# Design review: an antibody Fv against a Bacillaceae HTH cro/C1-type domain-containing protein

Target sequence: MVDNKLKELRLRRGISISELARRSGLNRVTISNIENKRVIPTLESAFAISRELETQIEVIFFEIGVNHDLLNGKVVTNQ

Starting Fv: VH: EVQLQQSGTVLARPGASVKMSCEASGYTITNHPIHWVKQRPGQGLEWIGAIFPGFGYISYIQKFKGKAKLTAVTSTTSVYMELSSLTNEDSAVYYCTLQVGPLYLAYWGQGTLVTVSA VL: EIVLTQSPVTLSVTPGDSVSLSCRASRDVDEYLHWFQQTSHESPRLLIKYANKLMSGIPSRFSGSGSGTDFTLSINSVETEDFGMYFCQQGYFTVDTFGGGTKLEIK

The site lay on helices and loops of the target, an HTH cro/C1-type domain-containing protein from Bacillaceae. Heavy-chain F52, F55 and Y57 gathered around target F47, while heavy-chain CDR-H3 reached target Q56, E58, V59 and H68. Light-chain CDR-L3 ran along the target's E54–Q56 loop, and CDR-L1 faced target K5, R12 and R13.

All structures and effects on binding here came from prediction and are presumably reasonable guesses, but none was measured. Residues are numbered sequentially along each chain. Each mutant was made from the best design at that point, called the parent, and compared with it.

## 1. Light-chain Y92F

In the Y92F mutant, predicted recognition of the target was better. In CDR-L3, Y92 had rested against target T55 and V59 and made a backbone hydrogen bond with target Q56. F92 kept these and also reached target L9 and R12. Losing the hydroxyl may have let the ring settle into this largely nonpolar patch. Heavy-chain V2 and H32 also gained contact with target L71. This mutant became the parent.

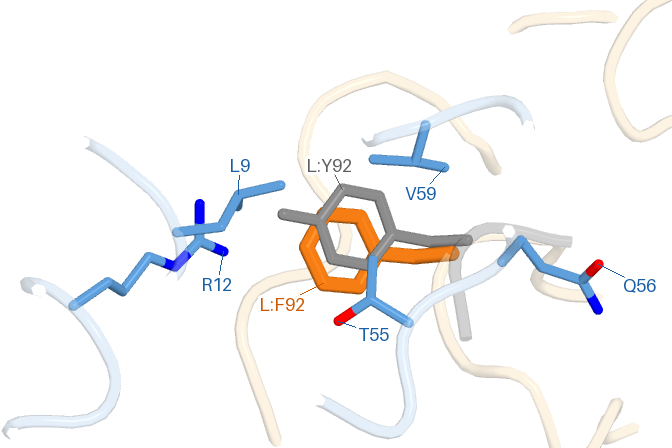
Light-chain Y92F with target L9, R12, T55, Q56 and V59, showing the old side chain in gray, the new one in orange and target residues in blue. Only one of the repeated predictions is pictured each time, with dashes for its possible hydrogen bonds; only those that persist from model to model count as bonds in the text.

## 2. Light-chain F93I

Judged against the parent, F93I conferred greatly diminished predicted binding. F93 had hydrogen-bonded to target Q56 through its backbone, and the mutant could not be placed reliably on the target. Isoleucine has the same backbone groups, so that contact does not explain the loss. Its β-branched side chain may have disturbed the shape of CDR-L3.

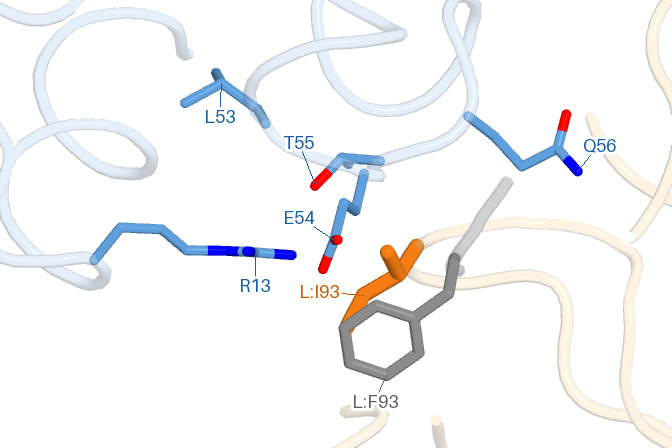
Light-chain F93I, laid onto the parent's pose, with target R13, L53, E54, T55 and Q56.

## 3. Light-chain D30A

For D30A, predicted binding to the target was lower. D30, in CDR-L1, had formed a salt bridge with target R12, which alanine cannot make, and the mutant's pose was uncertain. The charge pair probably helped anchor the light chain at this basic part of the site.

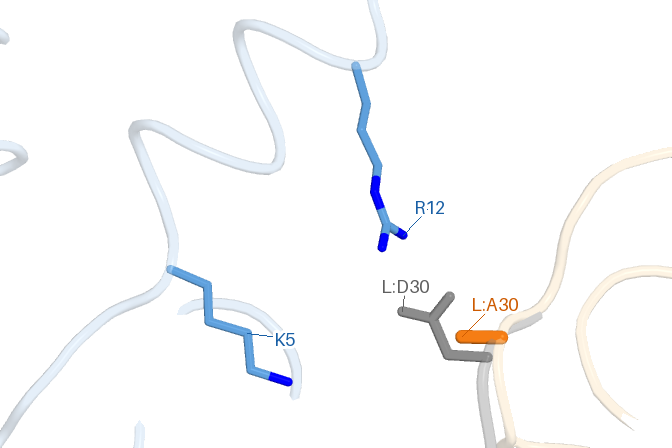
Light-chain D30A with target K5 and R12.

## 4. Heavy-chain L98R

With L98R, modelled binding stayed about where it was. L98, at the base of CDR-H3, had touched target L71, whereas arginine found no consistent partner. The pose moved, and heavy-chain V2, H32 and Y107 also lost L71. Covering that leucine apparently added little. The change was not carried forward.

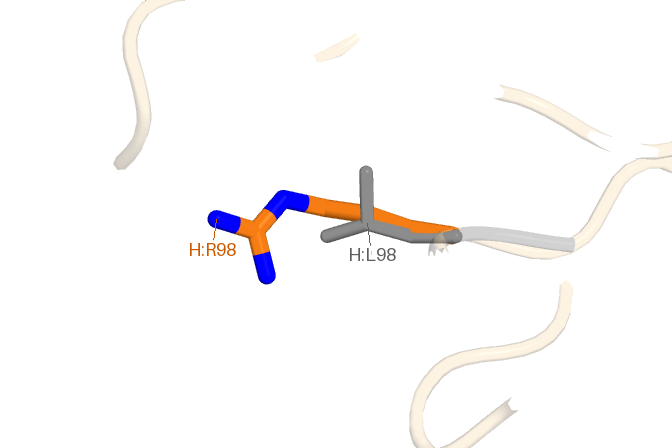
Heavy-chain L98R, with the parent laid onto the new pose and no target residue close enough to draw.

## 5. Heavy-chain L103Q

L103Q was predicted to leave the Fv binding about as tightly. In CDR-H3, L103 had lain against target Q56, E58 and V59. Glutamine stayed against Q56 and V59 and hydrogen-bonded to Q56, but lost E58, while heavy-chain H32 lost target L71. The new bond may simply have offset the lost packing on this partly polar surface. The parent kept leucine.

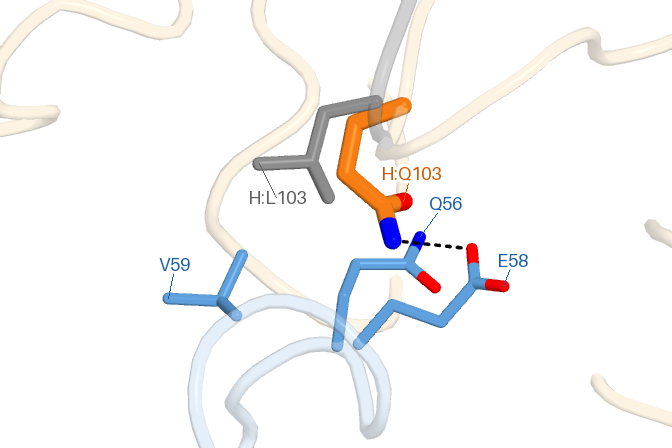
Heavy-chain L103Q with target Q56, E58 and V59.

## 6. Light-chain F92L

In the F92L mutant, predicted recognition of the target was far poorer. F92 had spanned target L9, R12, T55 and V59 while its backbone bonded to target Q56. With leucine, no dependable pose emerged. Since tyrosine and phenylalanine had both fitted here, the patch seemed to need a broad, flat ring, and hydrophobicity alone was not enough.

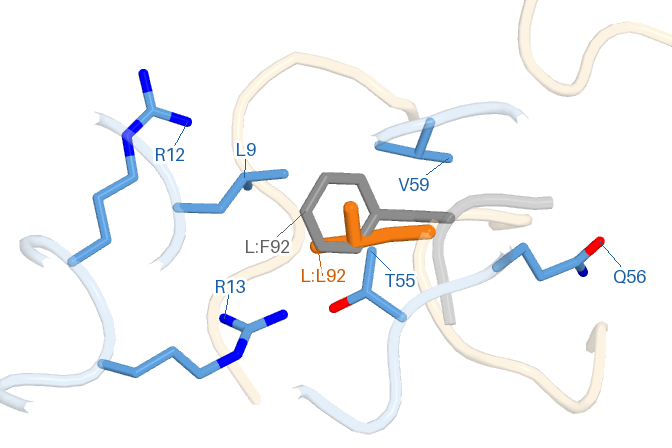
Light-chain F92L with target L9, R12, R13, T55, Q56 and V59.

## 7. Light-chain Y32W

Relative to the parent, Y32W diminished predicted binding. Y32, in CDR-L1, had hydrogen-bonded to target K5 and leaned on target V59. Tryptophan kept only the V59 contact, the pose shifted, and heavy-chain V2, H32 and Y107 lost target L71. The L71 contacts had been dispensable in L98R, so the likelier causes were the larger ring and the missing hydroxyl, which can accept a hydrogen bond from lysine.

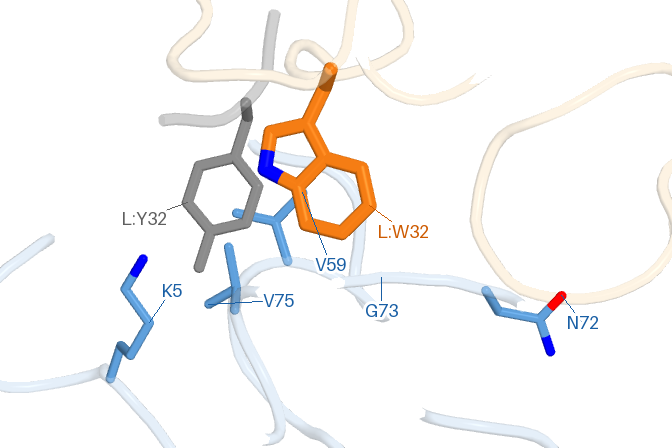
Light-chain Y32W with target K5, V59, N72, G73 and V75.

## 8. Light-chain G91D

For G91D, computed binding was far lower. G91, in CDR-L3, had only grazed target Q56 and V59, and the aspartate mutant had no well-defined placement. A carboxylate here may have crowded the loop or been shielded from water without a positive partner.

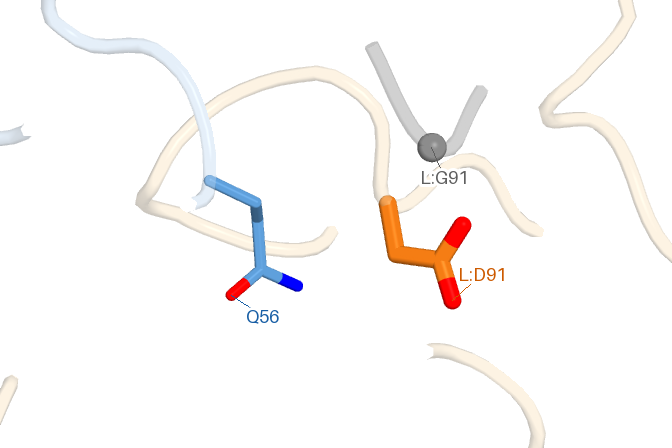
Light-chain G91D with target Q56.

## 9. Heavy-chain F55Y

With F55Y, predicted binding held roughly steady. Both rings sat against target L43 from CDR-H2, and the added hydroxyl gained no partner. The pose moved and heavy-chain V2, H32 and Y107 lost target L71, again at no evident cost. Phenylalanine was retained.

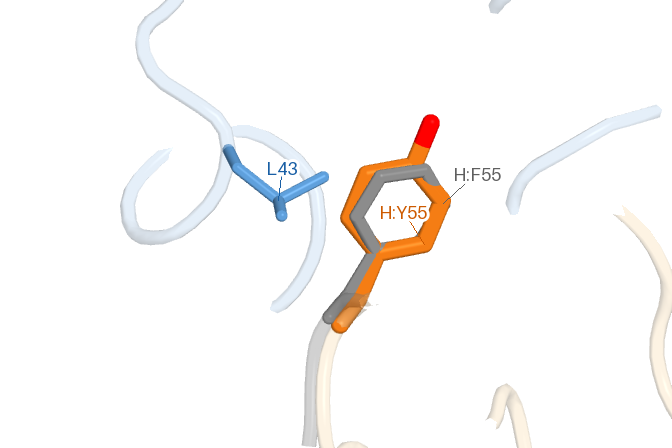
Heavy-chain F55Y with target L43, the parent laid onto the new pose.

## 10. Light-chain G91S

G91S was expected to leave the Fv binding the target more tightly. Like glycine, serine made only marginal contact with target Q56 and V59. The pose shifted, and heavy-chain V2 and H32 lost target L71. The contacts do not account for the gain, though a small, neutral side chain may have steadied CDR-L3 without the burden of aspartate's charge. G91S joined Y92F in the parent.

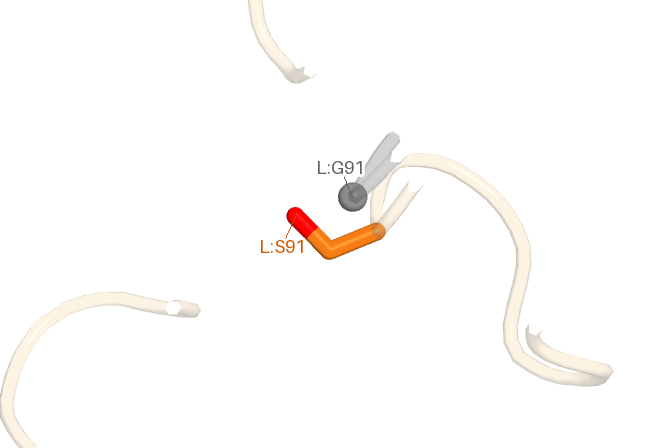
Light-chain G91S, with no target residue close enough to draw.

## 11. Heavy-chain F55M

In the F55M mutant, modelled recognition of the target was poorer. In the current parent F55 touched both target L43 and F47, and methionine reached the same residues from a shifted pose. As tyrosine had been tolerated, a rigid aromatic ring probably fitted this hydrophobic helix face better than a flexible chain.

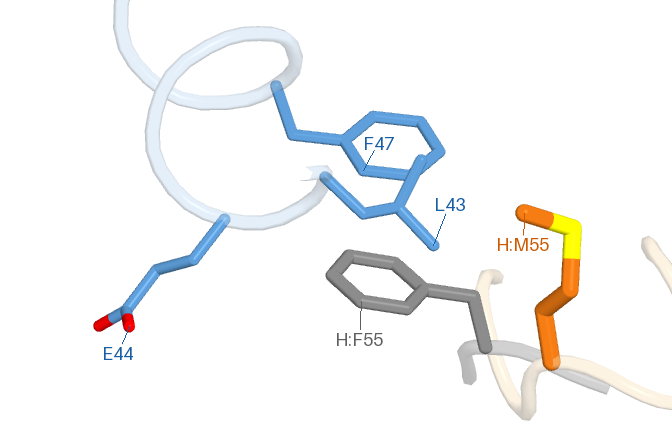
Heavy-chain F55M with target L43, E44 and F47.

## 12. Heavy-chain P102L

Compared with the parent, P102L reduced predicted binding. P102, in CDR-H3, had rested on target E58. Leucine held no lasting contact, and the pose moved. Proline restricts the backbone, so replacing it may have loosened the loop.

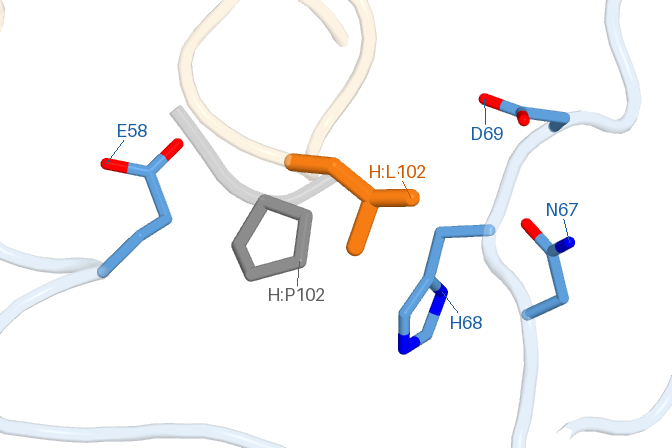
Heavy-chain P102L with target E58, N67, H68 and D69.

## 13. Heavy-chain P33H

For P33H, predicted binding to the target was much higher. P33, in CDR-H1, had made no consistent contact. Histidine lay against target F47 and hydrogen-bonded to target E58, its polar ring apparently suiting a spot between an aromatic and an acidic residue. As the pose adjusted, heavy-chain Q99 gained a hydrogen bond to target Q56, and light-chain F93 lost its backbone bond to that residue. The new parent carried P33H with both light-chain changes.

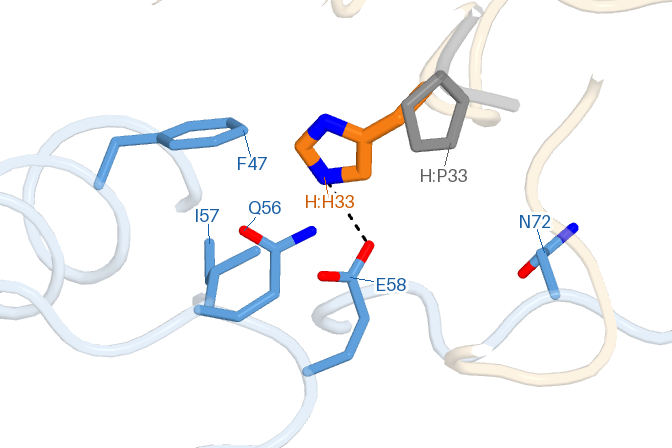
Heavy-chain P33H with target F47, Q56, I57, E58 and N72.

## 14. Light-chain S91T

With S91T, predicted binding went down. Threonine, like serine, only skimmed target Q56 and V59. The hydrogen bond from heavy-chain Q99 to target Q56 disappeared, and light-chain D96 bonded to Q56 instead. The extra methyl group may have been enough to rearrange this polar network, suggesting little spare room at position 91.

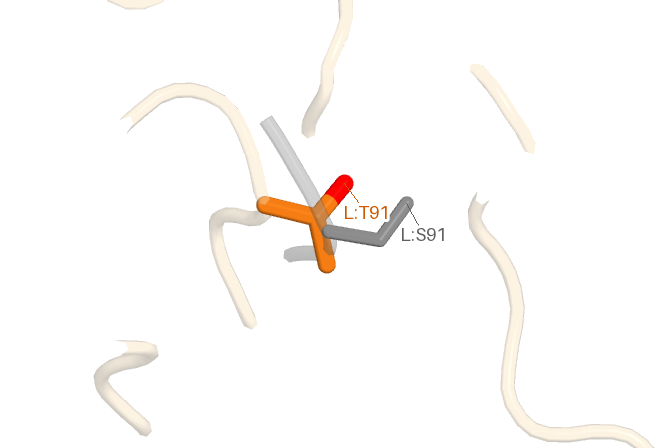
Light-chain S91T, with no target residue near enough to be shown.

## 15. Light-chain Y32M

Y32M was predicted to leave the Fv binding less tightly. Methionine preserved the contact with target V59 but lost tyrosine's hydrogen bond to target K5. Tryptophan had done the same, which strengthened the inference that the bond to K5 mattered.

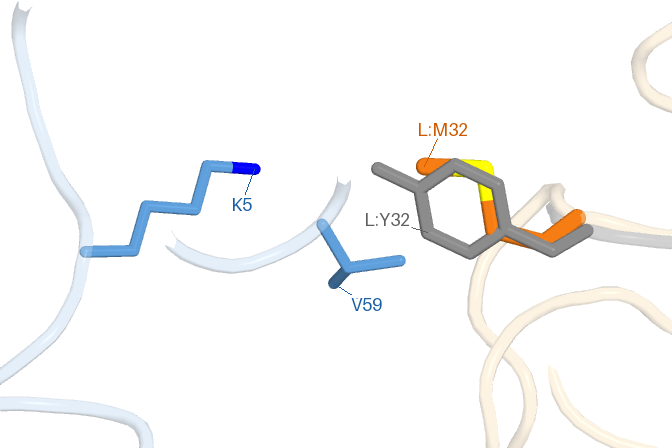
Light-chain Y32M with target K5 and V59.

## 16. Heavy-chain Y107G

In the Y107G mutant, predicted recognition of the target was essentially intact. Y107, at the end of CDR-H3, had touched target L70. Glycine gave up that contact and the pose shifted. That a whole ring could go suggested that this contact, like those with neighbouring L71, was peripheral. The parent kept tyrosine.

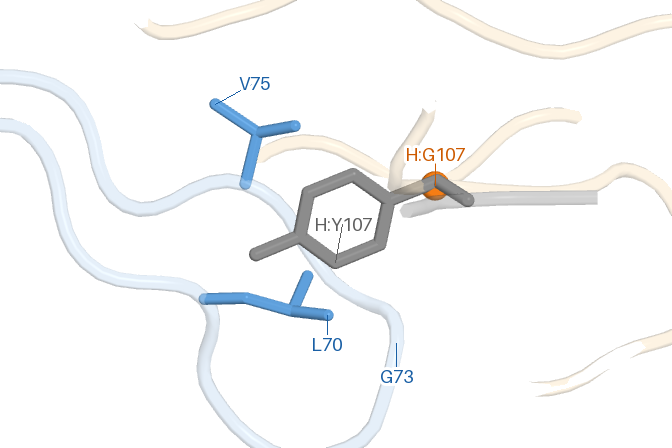
Heavy-chain Y107G with target L70, G73 and V75.

## 17. Heavy-chain P102V

Judged against the parent, P102V conferred diminished computed binding. Valine remained against target E58, as proline had been, so contacts alone do not explain the drop. With leucine also unfavorable, proline's hold on the CDR-H3 backbone was the more plausible reason.

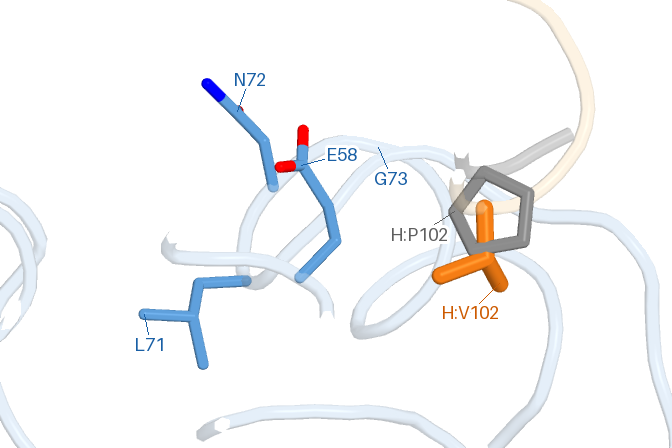
Heavy-chain P102V with target E58, L71, N72 and G73.

## 18. Heavy-chain H33L

For H33L, predicted binding was lower. Leucine kept neither histidine's contact with target F47 nor its hydrogen bond to target E58, and heavy-chain Q99 lost its bond to target Q56. Other contacts did not compensate: heavy-chain P102 met target H68, and the backbones of heavy-chain L103 and light-chain F93 bonded to target E58 and Q56, respectively. Histidine's advantage therefore seemed to come from its polar ring, beyond the mere removal of proline.

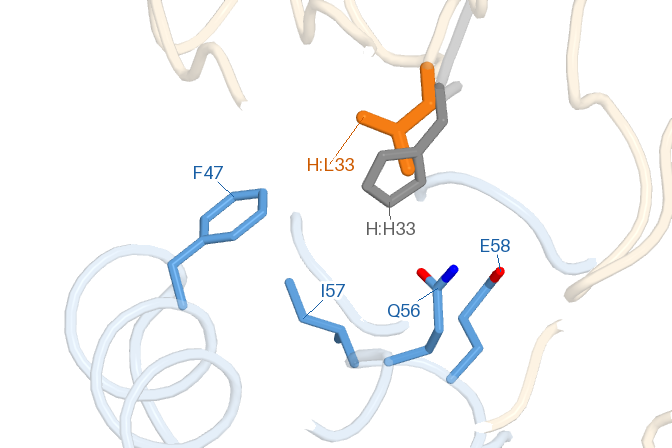
Heavy-chain H33L with target F47, Q56, I57 and E58.

## The final design and what the target wants

The best design was mutant 13, combining light-chain Y92F and G91S with heavy-chain P33H. It was predicted to bind far better than the starting Fv, with a confidently modelled interface.

Final Fv: VH: EVQLQQSGTVLARPGASVKMSCEASGYTITNHHIHWVKQRPGQGLEWIGAIFPGFGYISYIQKFKGKAKLTAVTSTTSVYMELSSLTNEDSAVYYCTLQVGPLYLAYWGQGTLVTVSA VL: EIVLTQSPVTLSVTPGDSVSLSCRASRDVDEYLHWFQQTSHESPRLLIKYANKLMSGIPSRFSGSGSGTDFTLSINSVETEDFGMYFCQQSFFTVDTFGGGTKLEIK

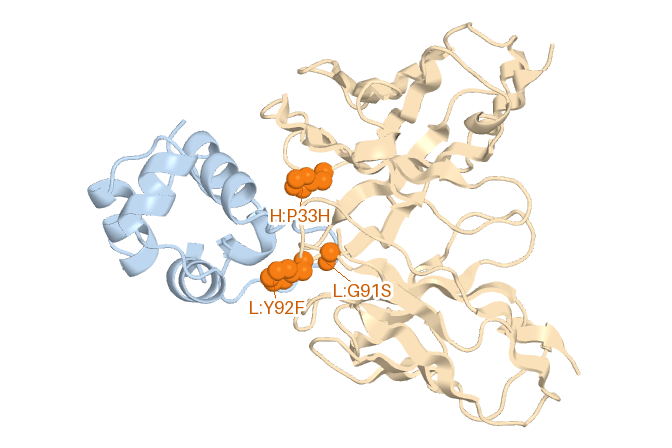
The final complex, with the target in pale blue, the Fv in pale orange and side chains that differ from the start as orange spheres.

On the heavy-chain side, the predictions favored histidine at 33 to link target F47 and E58, an aromatic ring at 55 against the target's L43/F47 face, and proline at 102. Heavy-chain F52 and Y57 also lay against F47, and Q99 bonded to target Q56 and E58, although these positions were never varied.

On the light-chain side, they favored phenylalanine at 92 over target L9, R12, T55 and V59, tyrosine at 32 for target K5, and aspartate at 30 for target R12. Light-chain CDR-L3, whose backbone paired with target E54 and Q56, did best with a small, neutral serine at 91 and with phenylalanine kept at 93.

The predictions argued against aliphatic replacements for the rings at heavy-chain 33, 55 and 102 or light-chain 32, 92 and 93, and against charge or branching at light-chain 91. Heavy-chain 98, 103 and 107 each tolerated the change tried, and contacts with target L70 and L71 appeared to be a low priority.